The binder covers a mostly helical face of its target, a DUF3077 domain-containing protein from Halomonas. One stretch of helix mixes charged side chains with methionine and isoleucine, a second displays a tryptophan among small and polar residues, and a loop runs between them. The target's N-terminal segment borders the site. All the structures here are predicted, and every effect on binding is judged from those models rather than measured.

Target sequence: MSMEHFKLSPEAPHGVLIDDIDAALEKAKDAVKMVEIALCEAANGEGTDFNPGILAGVLWNVETQLHIVTELAKHAYKTSEAKGGKQP

Starting binder: MLKSKRLILSFALRKVNKLARRMPDDPEVQAEKELYERIAARLDDPEEGKSITENDLLGLVVALNQLSDEKEFGIKAYEKAEAFLRKIIKKMQ

A model of the two together, with the target as the first chain:
Amino acid sequence: MSMEHFKLSPEAPHGVLIDDIDAALEKAKDAVKMVEIALCEAANGEGTDFNPGILAGVLWNVETQLHIVTELAKHAYKTSEAKGGKQP
Amino acid sequence: MLKSKRLILSFALRKVNKLARRMPDDPEVQAEKELYERIAARLDDPEEGKSITENDLLGLVVALNQLSDEKEFGIKAYEKAEAFLRKIIKKMQ
Repeated sequence: MSMEHFKLSPEAPHGVLIDDIDAALEKAKDAVKMVEIALCEAANGEGTDFNPGILAGVLWNVETQLHIVTELAKHAYKTSEAKGGKQP
Repeated sequence: MLKSKRLILSFALRKVNKLARRMPDDPEVQAEKELYERIAARLDDPEEGKSITENDLLGLVVALNQLSDEKEFGIKAYEKAEAFLRKIIKKMQ
């Protein structure tokens, strides 16, 4: 995964950051569920043998989503510090 | 049809439709949406559906997620899986 292309605007609204986190988590959860169901079928003698490269690809998808969530959360924290600097 | 095939297709259609709605004028995204619509039709065919495996559909979802990540965040695709994904994409055309 190339991190050099993952840049966030300092002006990104927090609602957009939250929506993007939710979408990334949904993609990760869906990927896990797809593999879970397919592997359970294979364990029961149904379906096909899985290529390790495809399963690795699914895991890389999940890792990418977790990384996206991490970077979005860091950005939201950084921009909330600037915003939350208002005086009492 | 196996539960996994139905589930993977359902997730894929939901994701590609969401991406197409966000990027209605992107020709690459439109082509991807059309590809998944053809795959859905092939899966409904009792004979053609047998030739489409869970491996094929998972590979397509990996590729779709990579396209989505590239379009939305500029993240480059995994090079390690690229040859494998190309074979699956060619098979599914």

The binder meets this surface with its first and fourth helices, the loop after the fourth, and part of the fifth. Each step edits the current lead, which is initially the starting design.

## Step 1: K15E

The binder's K15, in helix 1, rests against target K27 and D30 and forms a salt bridge with D30. If K15E is introduced, the predicted verdict for binding is an improvement, and the variant becomes the current lead.

E15 still touches target K27 but now places a negative charge near D30, while binder L58 picks up target M34. Removing a positive charge beside K27 may help, though the contacts don't really explain why giving up a salt bridge pays.

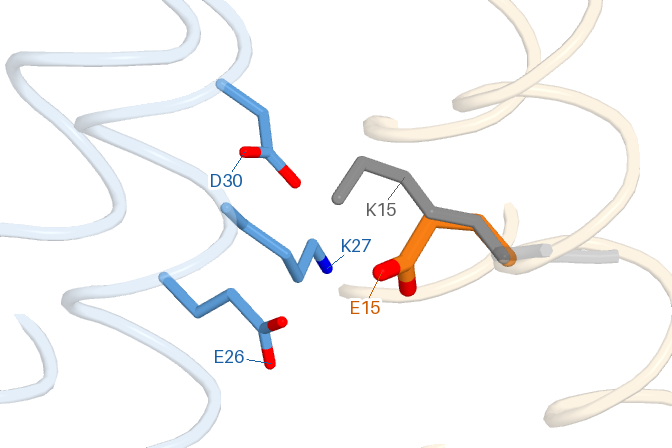
K15E near target E26, K27 and D30, with the old side chain in gray, the new one in orange and target residues in blue. Throughout, dashed lines are the polar contacts of just the one model drawn; a bond that most other predictions lack is treated as absent in the text.

## Step 2: E54T

In helix 4, the binder's E54 lies against T48 and F50 of the target loop, close to the like charge of target E41. Introduce E54T and what you get is a decline in predicted binding, so the lead stands.

T54 hydrogen-bonds to target E41 but no longer reaches the loop, and binder L2 and K3 let go of E41. Threonine is probably too short to serve both sides of this spot.

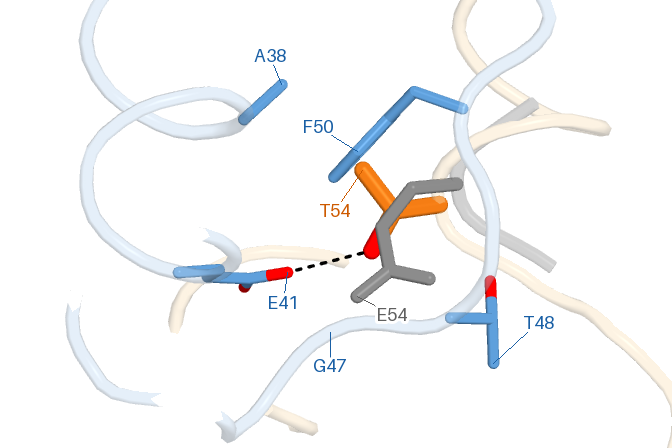
E54T with target E41, T48 and F50.

## Step 3: V62F+F73V

Binder V62 nestles against target G57, V58 and N61. Binder F73 contacts target F6 and I68, and shares a backbone hydrogen bond with F6. In the event of V62F+F73V, affinity will probably decrease sharply, and the pair is dropped.

The model finds no dependable placement for the binder. A ring at 62 could crowd the target helix and valine at 73 could leave a gap, but the effects can't be separated.

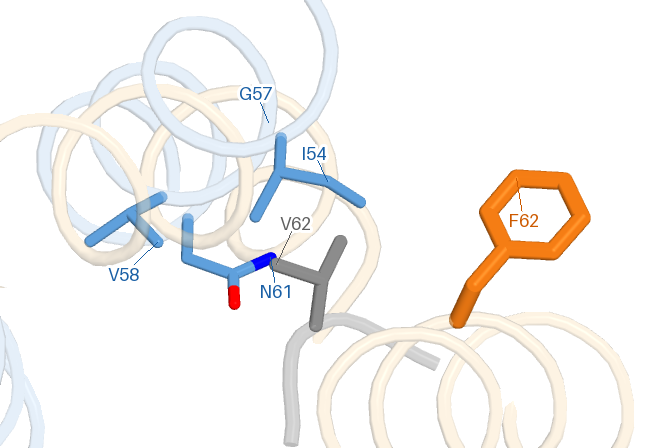
V62F beside target G57, V58 and N61, with the variant overlaid on the earlier pose.

## Step 4: L2N

Near the binder's N terminus, L2 leans on target E41 and E46. Following L2N, the modelled complex is less stable, and leucine stays.

N2 finds no lasting partner, and neighboring K3 loses its backbone hydrogen bond to target E41. Leucine's nonpolar surface may help settle the start of helix 1 against the target.

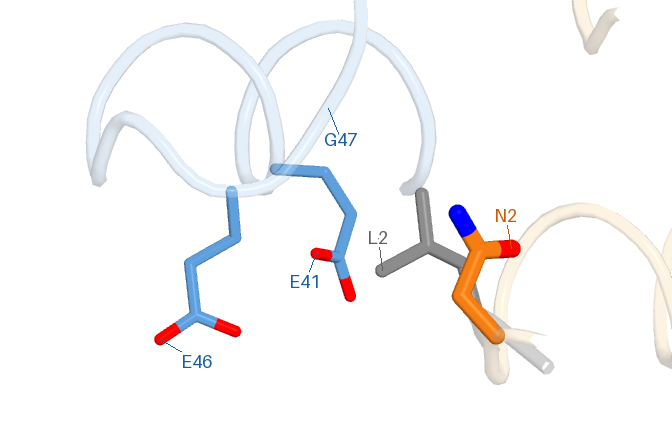
L2N with target E41, E46 and G47.

## Step 5: S68D+A81L

Binder S68 only grazes target K27, while A81, in the loop after helix 4, sits against target W60. Where S68D+A81L is made, predicted affinity falls steeply, and neither edit is kept.

No reliable arrangement of the complex emerges. Aspartate looks like a natural partner for K27, but binder D69 already pairs with it in the starting design, and leucine may be too bulky beside W60. Either edit could be responsible.

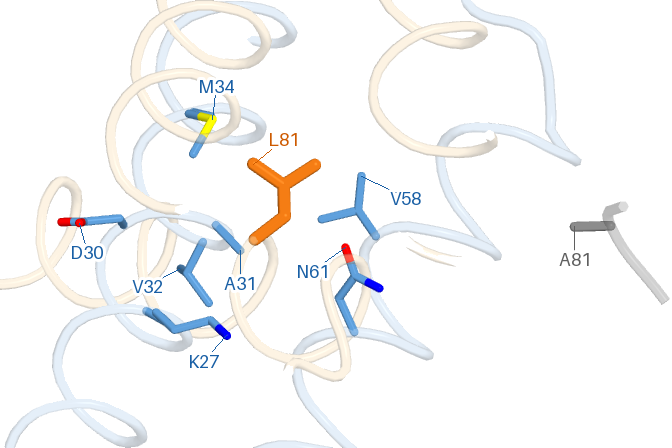
A81L with the variant overlaid on the earlier pose, showing target residues including K27, M34, V58 and N61.

## Step 6: R14H

The binder's R14 extends from helix 1 to form salt bridges with target E26 and D30. With R14H, predicted binding deteriorates relative to the current lead, so arginine remains.

H14 merely brushes target D30. Histidine is shorter and mostly uncharged at neutral pH, which likely makes it a poor partner for this acidic patch.

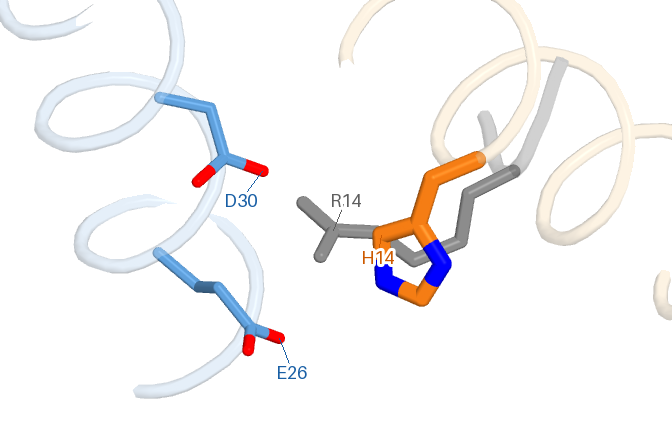
R14H facing target E26 and D30.

## Step 7: F73I

This step changes only the binder's F73, whose ring lies against target F6 and I68. If F73I is introduced, the computed verdict is a severe impairment, and the lead is unchanged.

The binder again has no convincing placement. Isoleucine is hydrophobic too, so the position seems to need the reach or flat shape of a ring. That suggests F73V could have been enough to cause the drop in step 3, leaving V62F unjudged.

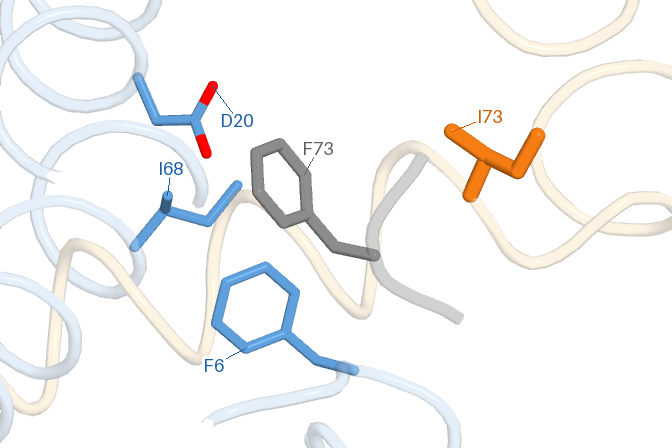
F73I near target F6, D20 and I68, with the variant superimposed on the earlier pose.

## Step 8: F11Y+F73Y

Binder F11 covers target D30 and M34, and F73 sits against target F6 and I68. Introduce F11Y+F73Y and the models give you an improvement in binding. Both tyrosines join the current lead.

Y11 keeps the same partners, and Y73 stays on target I68, though it drops F6 in this model. Binder L7 gains target M34, and E15 no longer sits close to D30. Tyrosine preserves the ring and adds a hydroxyl that may suit these partly polar surroundings, but neither edit can claim the gain alone.

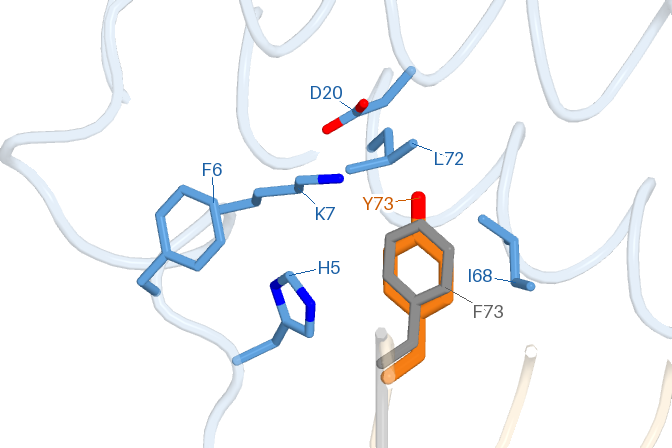
F73Y among target F6, K7, D20, I68 and L72.

## Step 9: L2G+Y11E

Binder L2 touches target E41, and the new Y11 lies over target D30 and M34. In the event of L2G+Y11E, affinity is expected to drop a long way, and both edits are discarded.

The prediction cannot place the binder with confidence. Glycine removes the side chain at 2, while glutamate at 11 would uncover M34 and bring an acid up to D30. Both are plausible causes.

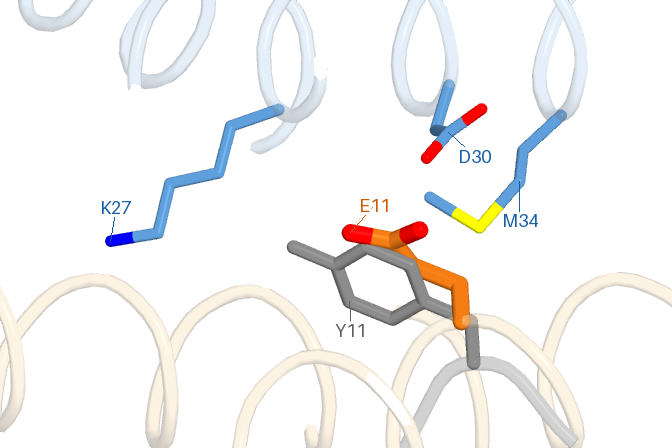
Y11E with target K27, D30 and M34.

## Step 10: K3I+G59E

Binder K3 contacts target I37 and hydrogen-bonds to E41 through its backbone. G59, in helix 4, makes only glancing contact with target I54. Following K3I+G59E, the predicted complex is much less stable, and the lead holds.

I3 spreads across target M34, I37, A38, E41 and F50, while E59 still hardly meets I54. But the binder shifts, and its S4 loses both A38 and its hydrogen bonds to target E41. The extra hydrophobic contact may come at the cost of how helix 1 is seated, although G59E could also contribute.

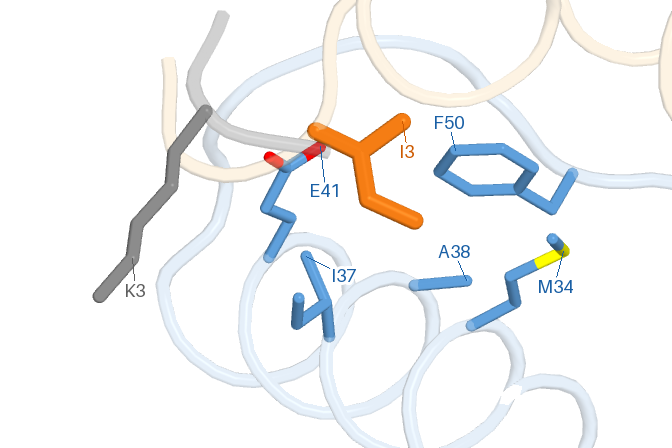
K3I with target M34, I37, A38, E41 and F50.

## Step 11: E15Y+N55L

Binder E15 rests on target K27. Binder N55 touches target F50 and hydrogen-bonds to the backbone of N51. Where E15Y+N55L is made, modelled affinity slips badly, so the pair is set aside.

Y15 gains a hydrogen bond to target D30, and L55 lies against D49 and F50. Leucine's side chain cannot bond to the loop backbone, however, and binder L2 and K3 lose target E41. Those losses may outweigh the gains, with the share of each edit unknown.

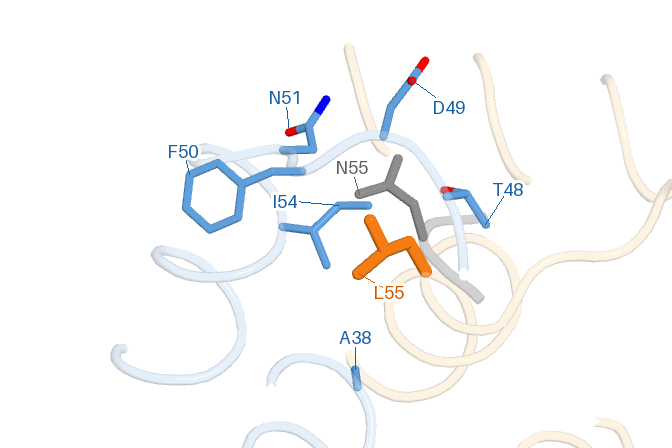
N55L beside target D49, F50, N51 and I54.

## Step 12: L2W+E72P

Binder L2 leans on target E41, whereas E72, late in helix 4, has no consistent contact with the target. With L2W+E72P, computed binding deteriorates greatly, and neither edit carries forward.

Neither new residue settles on the target. Binder K3 loses target I37 and E41, and S4 loses A38. Tryptophan may fit poorly at the tip of the binder, and proline may distort helix 4.

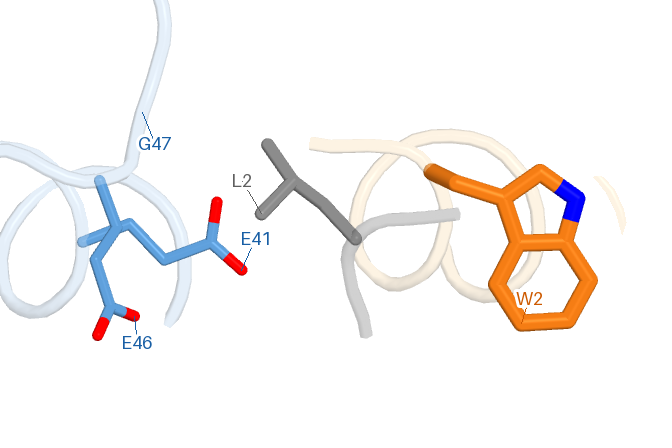
L2W near target E41, E46 and G47.

## Step 13: E72P

Here the binder's E72, with no regular partner on the target, is changed by itself. If E72P is introduced, the predicted verdict is a large impairment, and glutamate stays.

P72 makes no lasting contact either, so the cause is probably in the backbone. Proline lacks the amide hydrogen a helix needs and could misplace neighboring Y73. Since this edit suffices for a large drop, step 12 says little about L2W.

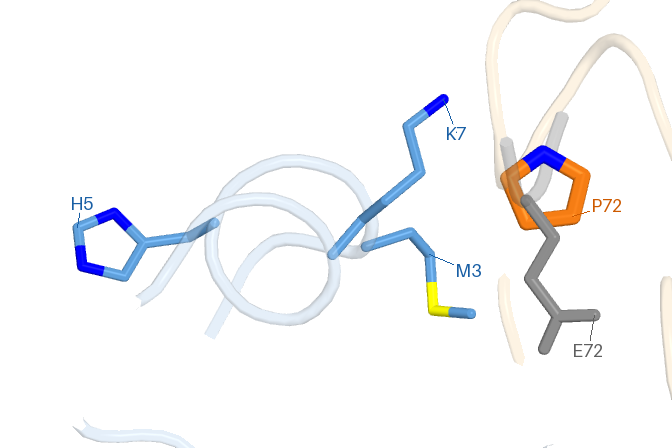
E72P with target M3, H5 and K7.

## Step 14: L7E+F84M

Binder L7 sits on target K33 and M34, and F84, in helix 5, covers target G53 and I54. Introduce L7E+F84M and what you get is a steep decline in predicted binding. The lead is retained.

The model yields no trustworthy complex. Glutamate might pair with K33, but it would also put a charge against M34, and flexible methionine may cover a glycine less well than a flat ring does. The step can't tell these explanations apart.

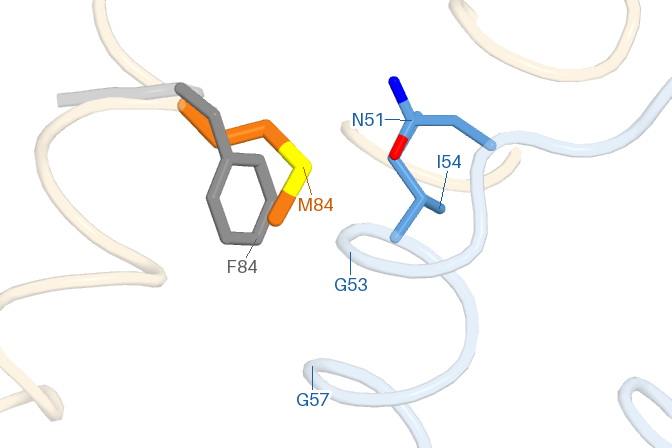
F84M beside target N51, G53, I54 and G57.

## Step 15: L7Y+E54Q

Binder L7 contacts target K33 and M34. Binder E54 touches target G47 and F50 and bonds to the backbone of T48, still near the negative charge of E41. In the event of L7Y+E54Q, affinity is predicted to increase, and this variant becomes the current lead.

Y7 stretches over target D30, K33, M34 and I37 and hydrogen-bonds to D30. Q54 keeps F50 and the T48 backbone bond, and trades repulsion with E41 for a hydrogen bond. Unlike the threonine of step 2, glutamine appears long enough to do both jobs. The two edits share the credit, since neither is tried alone.

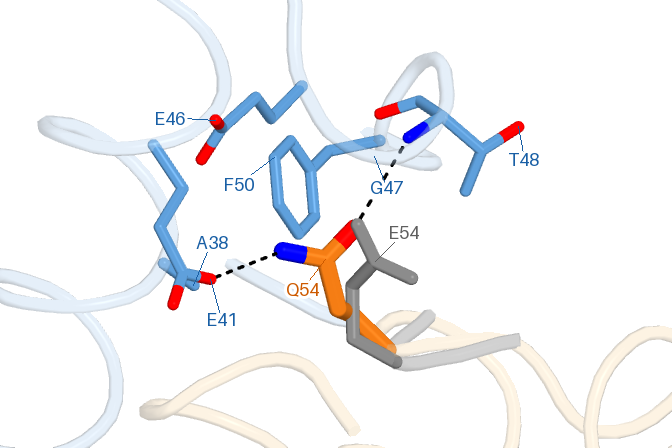
E54Q with target E41, G47, T48 and F50.

## Step 16: I8L

The binder's I8, in helix 1, presses on target M34. Following I8L, the modelled complex is less stable, so isoleucine is kept.

L8 still touches M34, but binder Y7 loses its packing against target D30. The different branching may nudge the neighboring ring, though the contacts offer only a thin explanation.

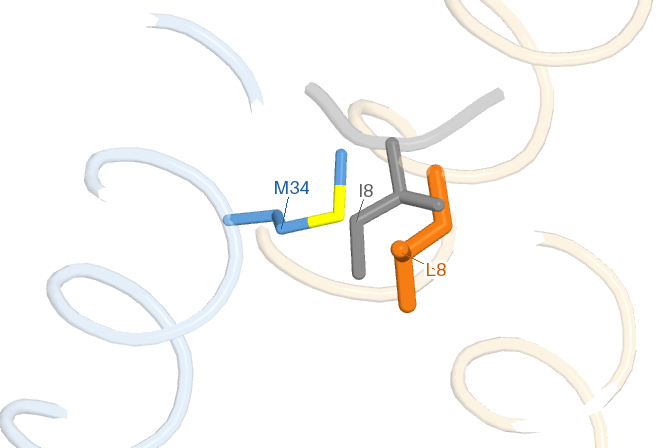
I8L against target M34.

## Step 17: Y7G+R14Y

Binder Y7 spans the target helix from D30 to I37, and R14 forms a salt bridge with target D30. Where Y7G+R14Y is made, predicted affinity plunges, and the lead stays as it is.

Neither G7 nor Y14 holds on to the target. The binder moves, and its L2 and K3 lose target E41. Removing a broad ring and a charged partner together probably unseats helix 1.

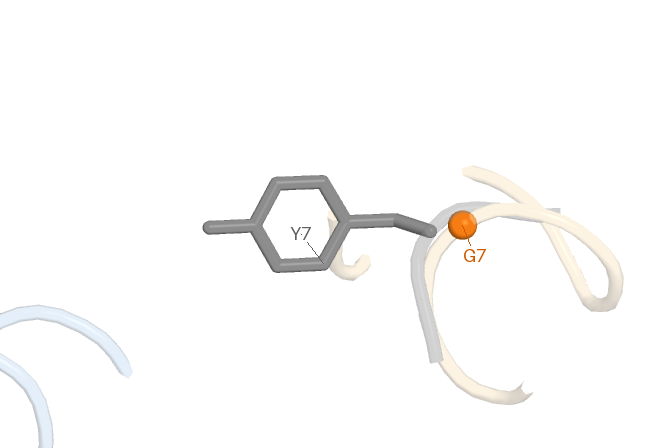
Y7G with the old binder overlaid on the new pose, and no target residue near enough to draw.

## The overall best design

The best design is the lead from step 15, carrying L7Y+F11Y+K15E+E54Q+F73Y. Its predicted binding is far better than that of the start, and its interface is modelled with confidence.

Final binder: MLKSKRYILSYALREVNKLARRMPDDPEVQAEKELYERIAARLDDPEEGKSITQNDLLGLVVALNQLSDEKEYGIKAYEKAEAFLRKIIKKMQ

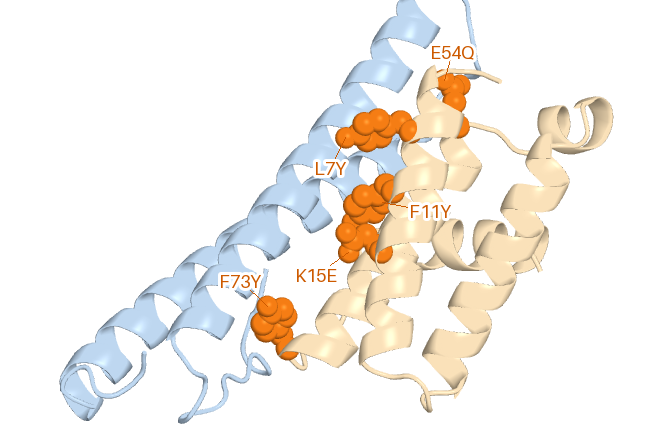
The whole final complex, with the target in pale blue, the binder in pale orange and the side chains that differ from the start as orange spheres.

## What this target wants

Along binder helix 1, the predictions favor tyrosines at 7 and 11 and isoleucine at 8, gathered around target M34. Arginine at 14 pairs with target D30, and glutamate is preferred to lysine at 15, beside target K27. At the N terminus, L2, K3 and S4 hold target E41, a grip that loosens in many of the weaker models.

On helix 4, the favored design has a long, neutral, polar glutamine at 54 to link target E41 with the loop, and asparagine at 55 to bond to that loop's backbone. Binder L58, V61 and V62 supply nonpolar contact, while N65 and D69 provide polar partners for target N61 and K27. Position 73 appears to need an aromatic ring against target F6 and I68. Beyond it, binder Y78 meets target W60 and F84 covers target G53, though neither is tested alone.

The predictions argue against proline at 72, branched aliphatic residues at 73, and shorter replacements such as asparagine at 2, histidine at 14 or threonine at 54. With less certainty, because the edits came in pairs, they also disfavor acids at 7 and 11, and added contacts that displace helix 1.